# Side-chain replacements at a nanobody interface with TsaE

The starting design is a 112-residue nanobody modelled against TsaE, a tRNA threonylcarbamoyladenosine biosynthesis protein from Ignavibacteria. Its CDR2 rests on a largely helical patch, while CDR3 reaches the neighbouring strands.

Target sequence: MKIPEFEIFSNCEAETKEAAAKLSEEIEEGDIFALTGDLGAGKTTFIKAVVKSIGIDDSNSPSFALVNVYRGRKKIYHFDFYRINKVEELYDIGFDEYLSDESSVKFIEWAELFPEILPGQYYQIKFEYVNNSKRKITLKHVQN

Starting nanobody: EVQLVESGGGLVQAGGSLRLSCVASGINFRDAALAWYRQPPGNERDWVATILEDRIRYADSVKGRFTVSRDNAKNTLYLQMNSLEPEDTATYYCWDIQNVIWGQGTLVTVSS

Structure prediction before any mutation:
């Protein structure tokens, strides 16, 4: 895994977006990012900033889809496991096929809700609430 | 520093019960996303159960037989295993999902 592990504190939304932009410079096709941590700790803000930094416009987000697809310099699949009630919903959409698509980058919010479906290697980004303005963002390598 | 230590493994007859403990240090235990995994001899680790806040999920193979609970005062996660079968023989691991920390494991052997 090319991206080095890190731990940072973000004192505002702009600093969270800056961290996302820096990560975007290191992202490669096939990378899988599992986003974990507290509700409202900046996970969605971070993903949106990555998407913006890669110069991607939103594609359609059909009401029946469990995946958001962003196309541009890189293809990004974005999943939010908070919206899933049963792991079978992921099997029904062929989640394994999305994970194995080595031409894409995957972002999985609330990945800790269904850890059993995650691959043997991925990046984990933990978002922790510290106070009203401050967050802690940690990237680690996972190899199971 | 985060540390997880499992205990309570041993030899038990089929149909028996055993309770595993995972003592955690260096984490905010109440808010932690924790899981039990097991590794049968010669096989890969299999997911057993996950606890996050009030959400507890079990693998189909253990539903109704295994129960997860925790004691926040002791920073301890428990796995109560009832109606044990030889297929439950494995090294059981506690995993802090968000900090990416595994315990060293505790061996459970279920004899027929």
């Amino acid at each position: 895994m090319k991206i080095p592990e890190f731990e940072i504190f973000s004192n505002c939304e702009a600093e969270t977006k800056e961290a996302a932009a820096k990560l975007s410079e290191e992202i490669e096709e096939g990378d899988i990012f599992a986003l974990t941590g507290d509700l409202g700790a900046g996970k969605t803000t971070f993903i949106k900033a990555v998407v913006k930094s890669i110069g991607i416009d939103d594609s359609n987000s059909p009401s029946f889809a469990l995946v958001n697809v962003y196309r541009g310099r890189k293809k990004i699949y974005h999943f939010d496991f908070y919206r899933i009630n049963k792991v079978e919903e992921l099997y029904d959409i062929g989640f394994d096929e999305y994970l194995s698509d080595e031409s894409s980058v995957k972002f999985i919010e609330w990945a800790e809700l269904f850890p059993e479906i995650l691959p043997g290697q991925y990046y984990q980004i933990k978002f922790e609430y510290v106070n009203n303005s401050k967050r802690k963002i940690t990237l680690k390598h996972v190899q199971n | 520093e985060v540390q997880l230590v499992e205990s309570g493994g041993g030899l038990v007859q089929a149909g028996g019960s055993l309770r595993l403990s995972c003592v955690a240090s260096g984490i905010n235990f109440r808010d932690a996303a924790l899981a039990w995994y097991r590794q049968p001899p010669g096989n890969e680790r299999d997911w057993v159960a996950t606890i996050l806040e009030d959400r507890i999920r079990y693998a189909d193979s253990v539903k109704g037989r295994f129960t997860v609970s925790r004691d926040n005062a002791k920073n301890t996660l428990y796995l109560q295993m009832n109606s044990l079968e030889p297929e439950d023989t494995a090294t059981y691991y506690c995993w802090d999902i968000q900090n990416v920390i595994w315990g060293q494991g505790t061996l459970v052997t279920v004899s027929s």

Numbering is sequential along each chain and follows no antibody scheme. Binder A33, W47, T50 and L52 lie against target E112, E116, P115 and L113, respectively, and binder R57 forms a salt bridge with target E116. In CDR3, I97, Q98, N99 and V100 span target E112, P115, Q124, K126, K140 and V142.

All structures here are computed, so every effect on binding is a prediction rather than a measurement. Each variant is compared with the best design so far, called the parent sequence.

## 1. A33K, L52T, W95P and Q98T

These four replacements are predicted to destabilize the complex strongly. In the parent sequence, Q98 hydrogen-bonds to target E112 and L52 touches target L113. Shorter threonines may not reach, and proline may distort CDR3, but no reliable pose is available to show this.

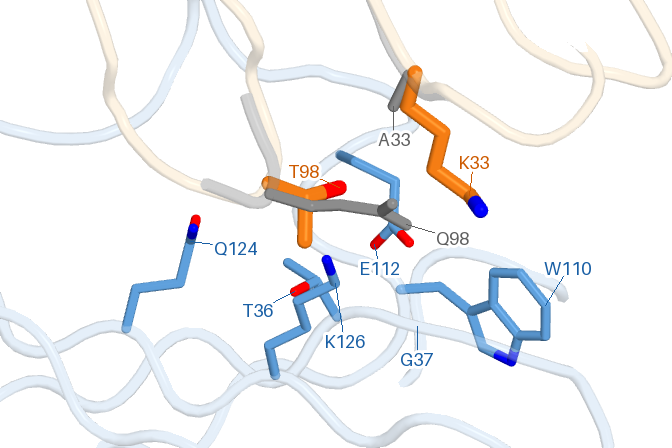
Q98T and A33K overlaid on the earlier pose, with old side chains gray, new ones orange and target residues, including E112 and K126, blue. Here and below, any dashes link polar atoms that lie close in one sampled model; the text follows the consensus of the predictions, so the two can differ.

## 2. T50L and V100Q

T50L with V100Q is predicted to be harmful. Although L50 adds contact with target L113, polar Q100 gives up valine's packing against target Q124, K140 and V142. Backbone hydrogen bonds from binder I97 and N99 also disappear, suggesting that CDR3 loosens from the strands.

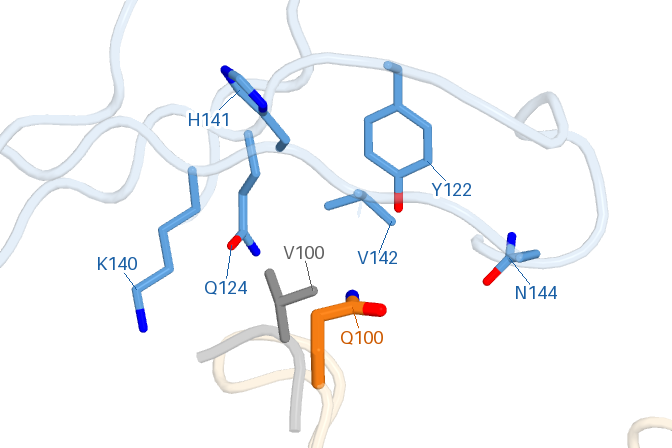
V100Q beside target Q124, K140 and V142.

## 3. R55M and Q98S

A large destabilization is predicted for R55M with Q98S, and the variant cannot be placed reliably. Binder R55 only grazes target L113, so shortening Q98, which hydrogen-bonds to target E112, is a plausible but unisolated cause.

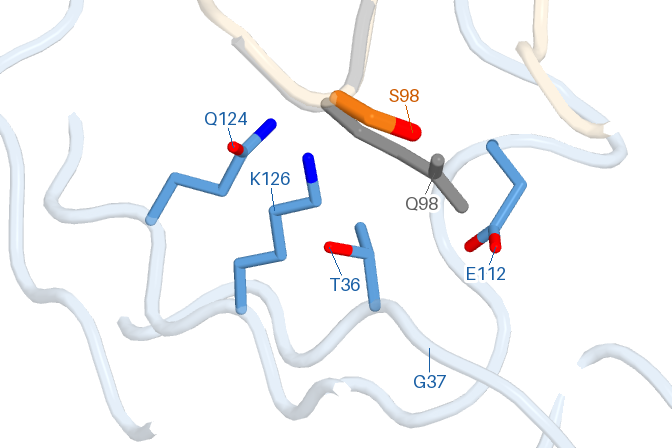
Q98S near target E112, Q124 and K126.

## 4. N99S and V100L

Combining N99S and V100L is predicted to be very harmful. The original N99 hydrogen-bonds to target K126 and K140, with V100 packed alongside. Serine may fall short of target K126, but the new pose is too uncertain to assign blame.

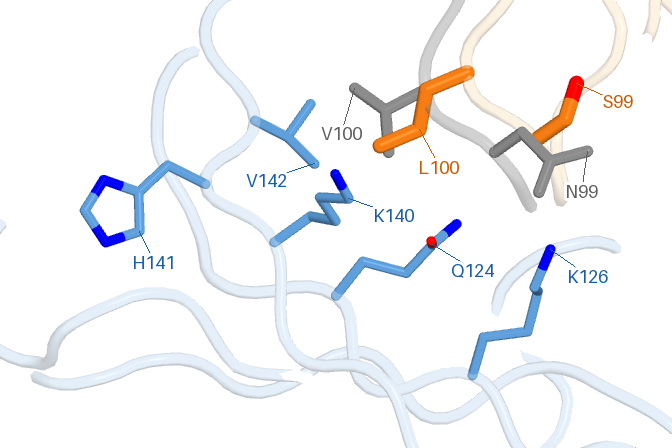
V100L and N99S with target K126, K140 and V142.

## 5. L52I and R57S

L52I and R57S are predicted to destabilize the complex greatly. Binder R57 pairs with target E116, lies against F114 and hydrogen-bonds to the L113 backbone. No dependable pose emerges, but serine lacks both the charge and the length for this role.

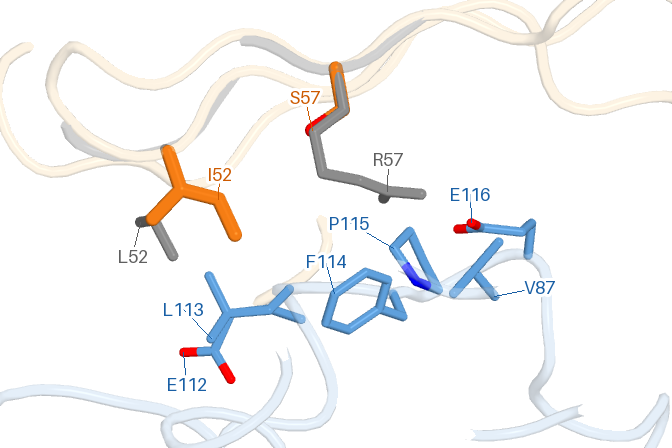
R57S and L52I overlaid on the earlier pose, near target L113, F114 and E116.

## 6. R55T and I97L

The prediction for R55T with I97L is severe harm, with no settled binding mode. Binder I97 fits against target E112 and P115. Leucine's different branching may disturb that fit, although R55T could also contribute.

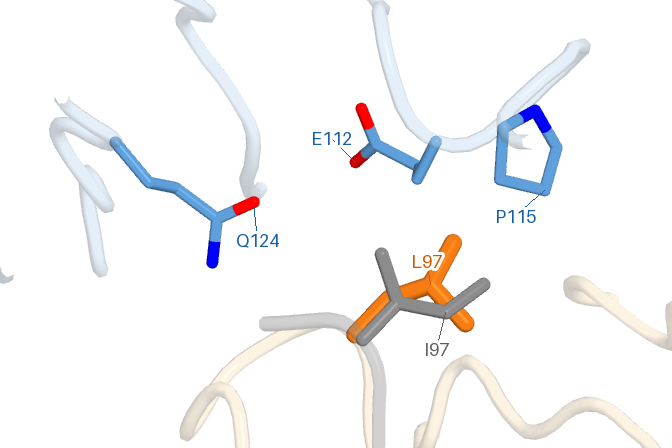
I97L overlaid on the earlier pose, beside target E112, P115 and Q124.

## 7. I97Y and Q98S

Together, I97Y and Q98S are predicted to destabilize the complex. Y97 keeps isoleucine's contacts and adds target T36 and A111. S98 hydrogen-bonds to target K126 but loses the bonds to E112 and Q124, which the extra packing apparently cannot offset.

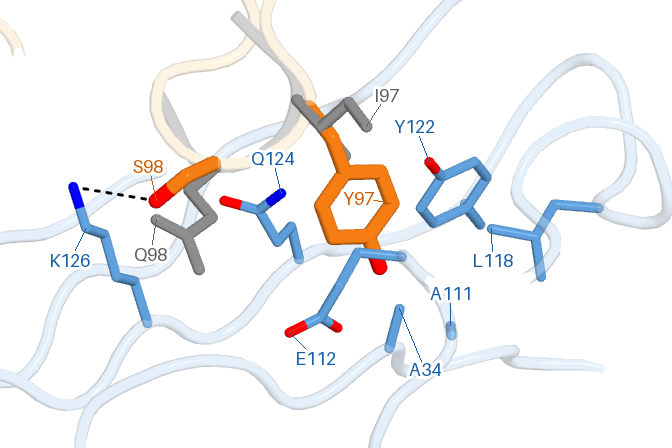
I97Y and Q98S among target A111, E112, Q124 and K126.

## 8. R55Q and W95Y

R55Q plus W95Y is predicted to be highly harmful, leaving the binder's placement unresolved. Both original residues only brush the target, so their contacts do not explain the result.

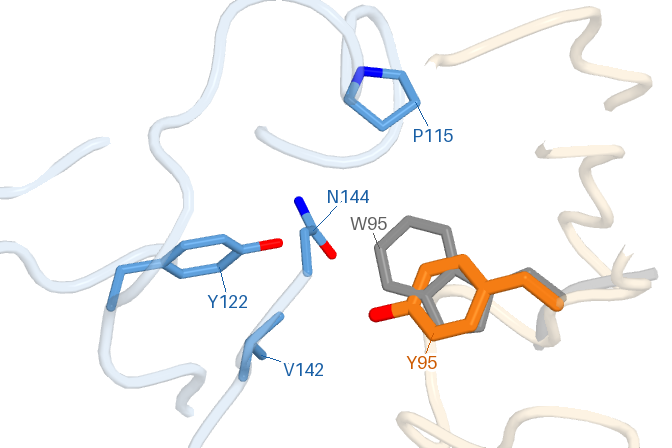
W95Y near target P115, Y122, V142 and N144.

## 9. L52P and R57I

Strong destabilization is predicted for L52P with R57I. Isoleucine cannot reproduce arginine's salt bridge to target E116, and proline may bend CDR2 where it meets target L113. Without a trustworthy pose, both explanations remain inferences.

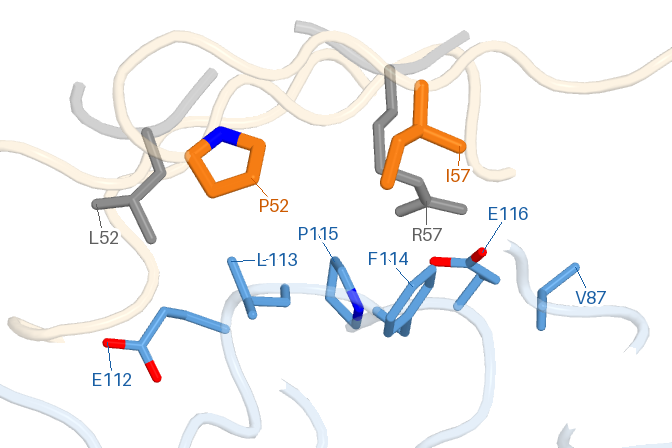
R57I and L52P beside target L113, F114 and E116.

## 10. A32G and Q98Y

A32G with Q98Y is predicted to stabilize the complex, and both enter the parent sequence. Y98 retains glutamine's hydrogen bonds and extends its packing to target T36, G37 and E112, although binder A33 loses contact with E112. A ring with a polar tip seems to suit this site. Position 32 makes no steady contact before or after, but glycine could act indirectly.

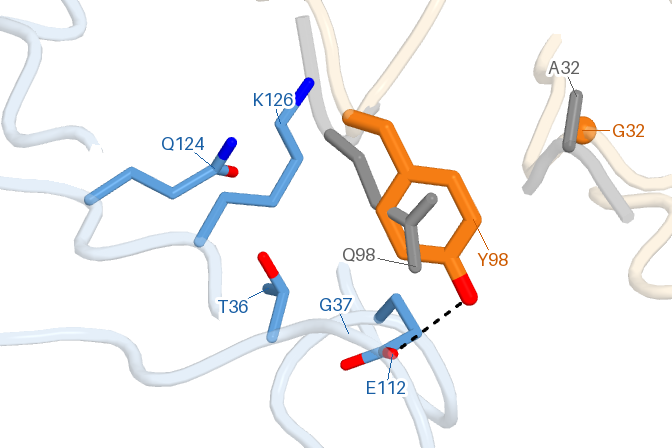
Q98Y and A32G with target T36, G37, E112 and K126.

## 11. T50P, L52I, I97K and Y98G

This set is predicted to be very harmful and yields no credible pose. Glycine removes the Y98 ring from target T36 and G37, while lysine brings charge to where I97 meets target P115. Either could matter, as could the CDR2 replacements.

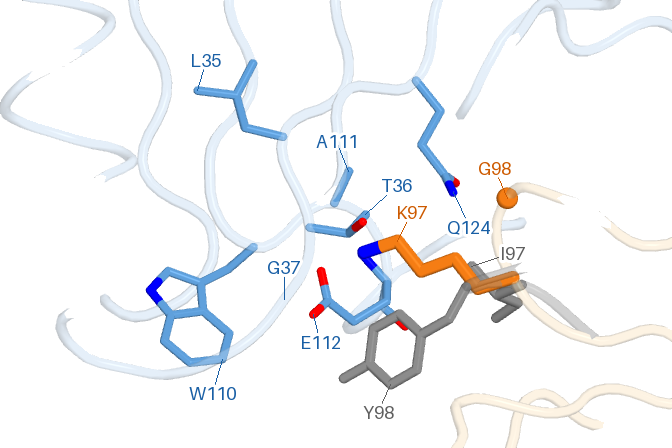
I97K and Y98G overlaid on the earlier pose, near target T36, G37 and E112.

## 12. L52V and V100L

L52V and V100L are predicted to be helpful and are carried forward. Both keep their target partners: E112 and L113 for V52, and Q124, K140 and V142 for L100. Binder A33 regains target E112 and binder R55 bonds to the backbone of target I84, while CDR3 loses some backbone hydrogen bonding. A better hydrophobic fit is possible, and the harm in variant 4 may reflect N99S or the different background.

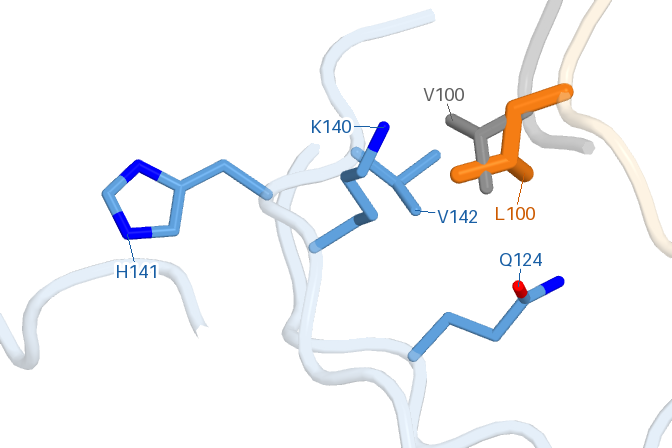
V100L against target Q124, K140 and V142.

## 13. R55W, Y98E, N99W and L100N

These replacements are predicted to destabilize the complex severely. E98 puts a negative charge near target E112, where tyrosine offers a hydrogen bond. W55 loses bonds to the backbone of target Y82 and I84, W99 loses the bond to target K126, and N100 retains only target V142. The damage is probably shared.

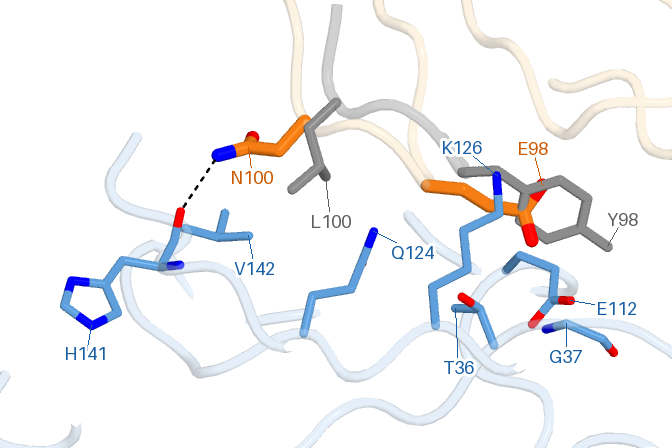
Y98E and L100N with target E112, K126 and V142.

## 14. V52A and R55Q

Considerable harm is predicted for V52A with R55Q. Alanine scarcely reaches target E112 and L113, and glutamine loses arginine's bonds to the target backbone. New packing of binder E53 against target W110 and L113 appears insufficient to compensate.

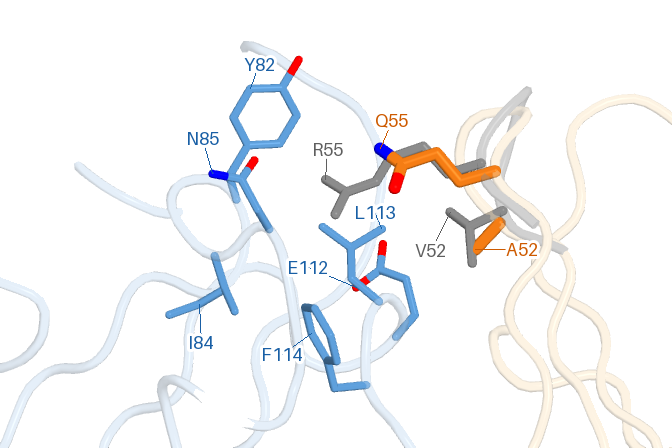
R55Q and V52A near target Y82, I84, E112 and L113.

## 15. R30N, L34N, E53R and N99D

This combination is predicted to stabilize the complex and becomes the parent sequence. Whereas E53 merely grazes target W110, R53 lies against it, forms a salt bridge with target D38 and bonds to the G37 backbone. D99 turns a hydrogen bond with target K126 into a salt bridge. Charge complementarity is the likely benefit, though positions 30 and 34, which lack steady contacts, may contribute indirectly.

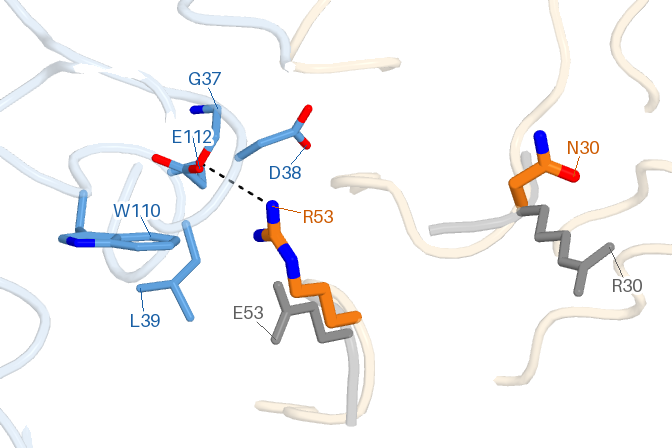
E53R and R30N with target G37, D38 and W110.

## 16. R57H and L100T

R57H with L100T is predicted to be strongly destabilizing. H57 hydrogen-bonds to target E116 but loses the salt bridge and the bond to the L113 backbone. The smaller T100 hardly reaches the strands, and binder R53 parts from target G37 and W110.

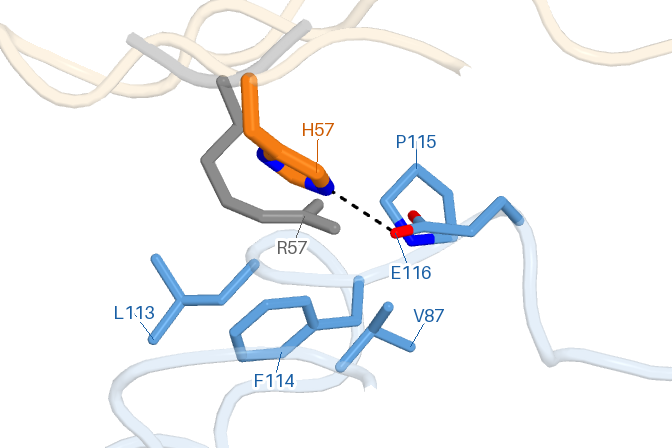
R57H beside target L113, F114 and E116.

## 17. A33G, T50I, Y98F and L100F

The four are predicted to do substantial harm together. F98 lacks the hydroxyl for bonding to target E112, which also loses contact with binder positions 33 and 52. F100 touches only target V142, perhaps because its ring fits poorly, and binder R53 loses target G37 and D38.

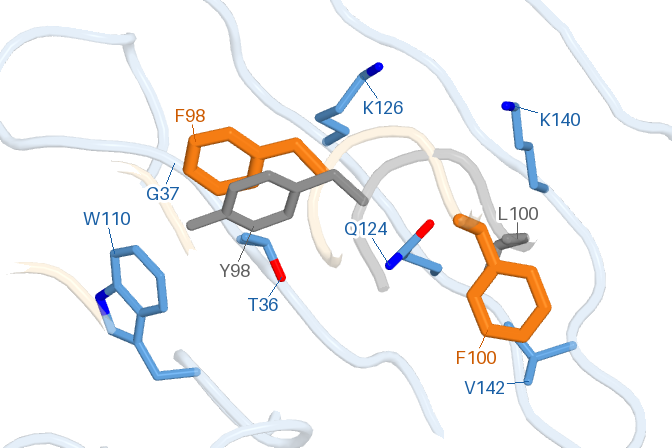
Y98F and L100F among target T36, W110, K126 and V142.

## 18. R55P and D99E

R55P and D99E are predicted to be harmful, so the parent sequence stands. E99 keeps the salt bridge to target K126, but its longer side chain approaches the like-charged target E128. P55 makes no steady contact and may reshape CDR2, since binder R53 shifts from target G37, D38 and W110 to L113.

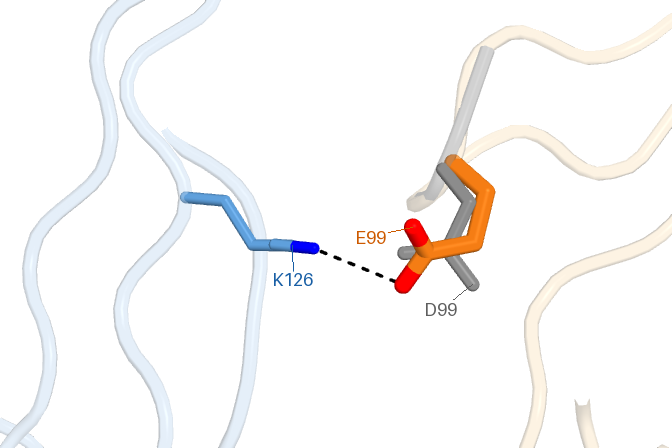
D99E beside target K126.

## The resulting design and the target's preferences

The best design is variant 15, predicted to form a far more stable complex than the starting nanobody. It carries R30N, A32G, L34N, L52V, E53R, Q98Y, N99D and V100L.

Final nanobody: EVQLVESGGGLVQAGGSLRLSCVASGINFNDGANAWYRQPPGNERDWVATIVRDRIRYADSVKGRFTVSRDNAKNTLYLQMNSLEPEDTATYYCWDIYDLIWGQGTLVTVSS

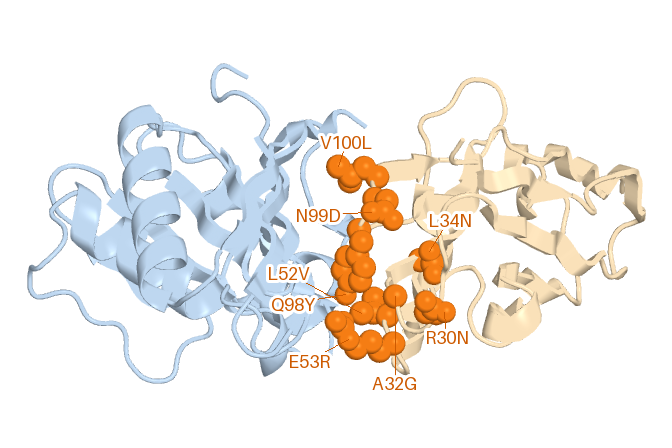
The final complex, with the target pale blue, the binder pale orange and side chains that differ from the start as orange spheres.

The predictions favor hydrophobic packing flanked by matched charges, although grouped replacements leave individual contributions uncertain. In CDR2, they favor a compact aliphatic residue at 52 against target E112 and L113, with arginines at 53 and 57 reaching target D38 and E116. Binder A33, W47 and T50 complete the cover of the helical patch.

In CDR3, they favor isoleucine at 97 against target P115, tyrosine at 98 to cover target T36 and G37 while bonding to E112, aspartate at 99 facing target K126, and leucine at 100 on the strands.

The modelled results argue against shortening binder residue 57 or 98, placing an acid near target E112 or E128, putting polar or aromatic residues at binder position 100, and introducing proline into the binding loops.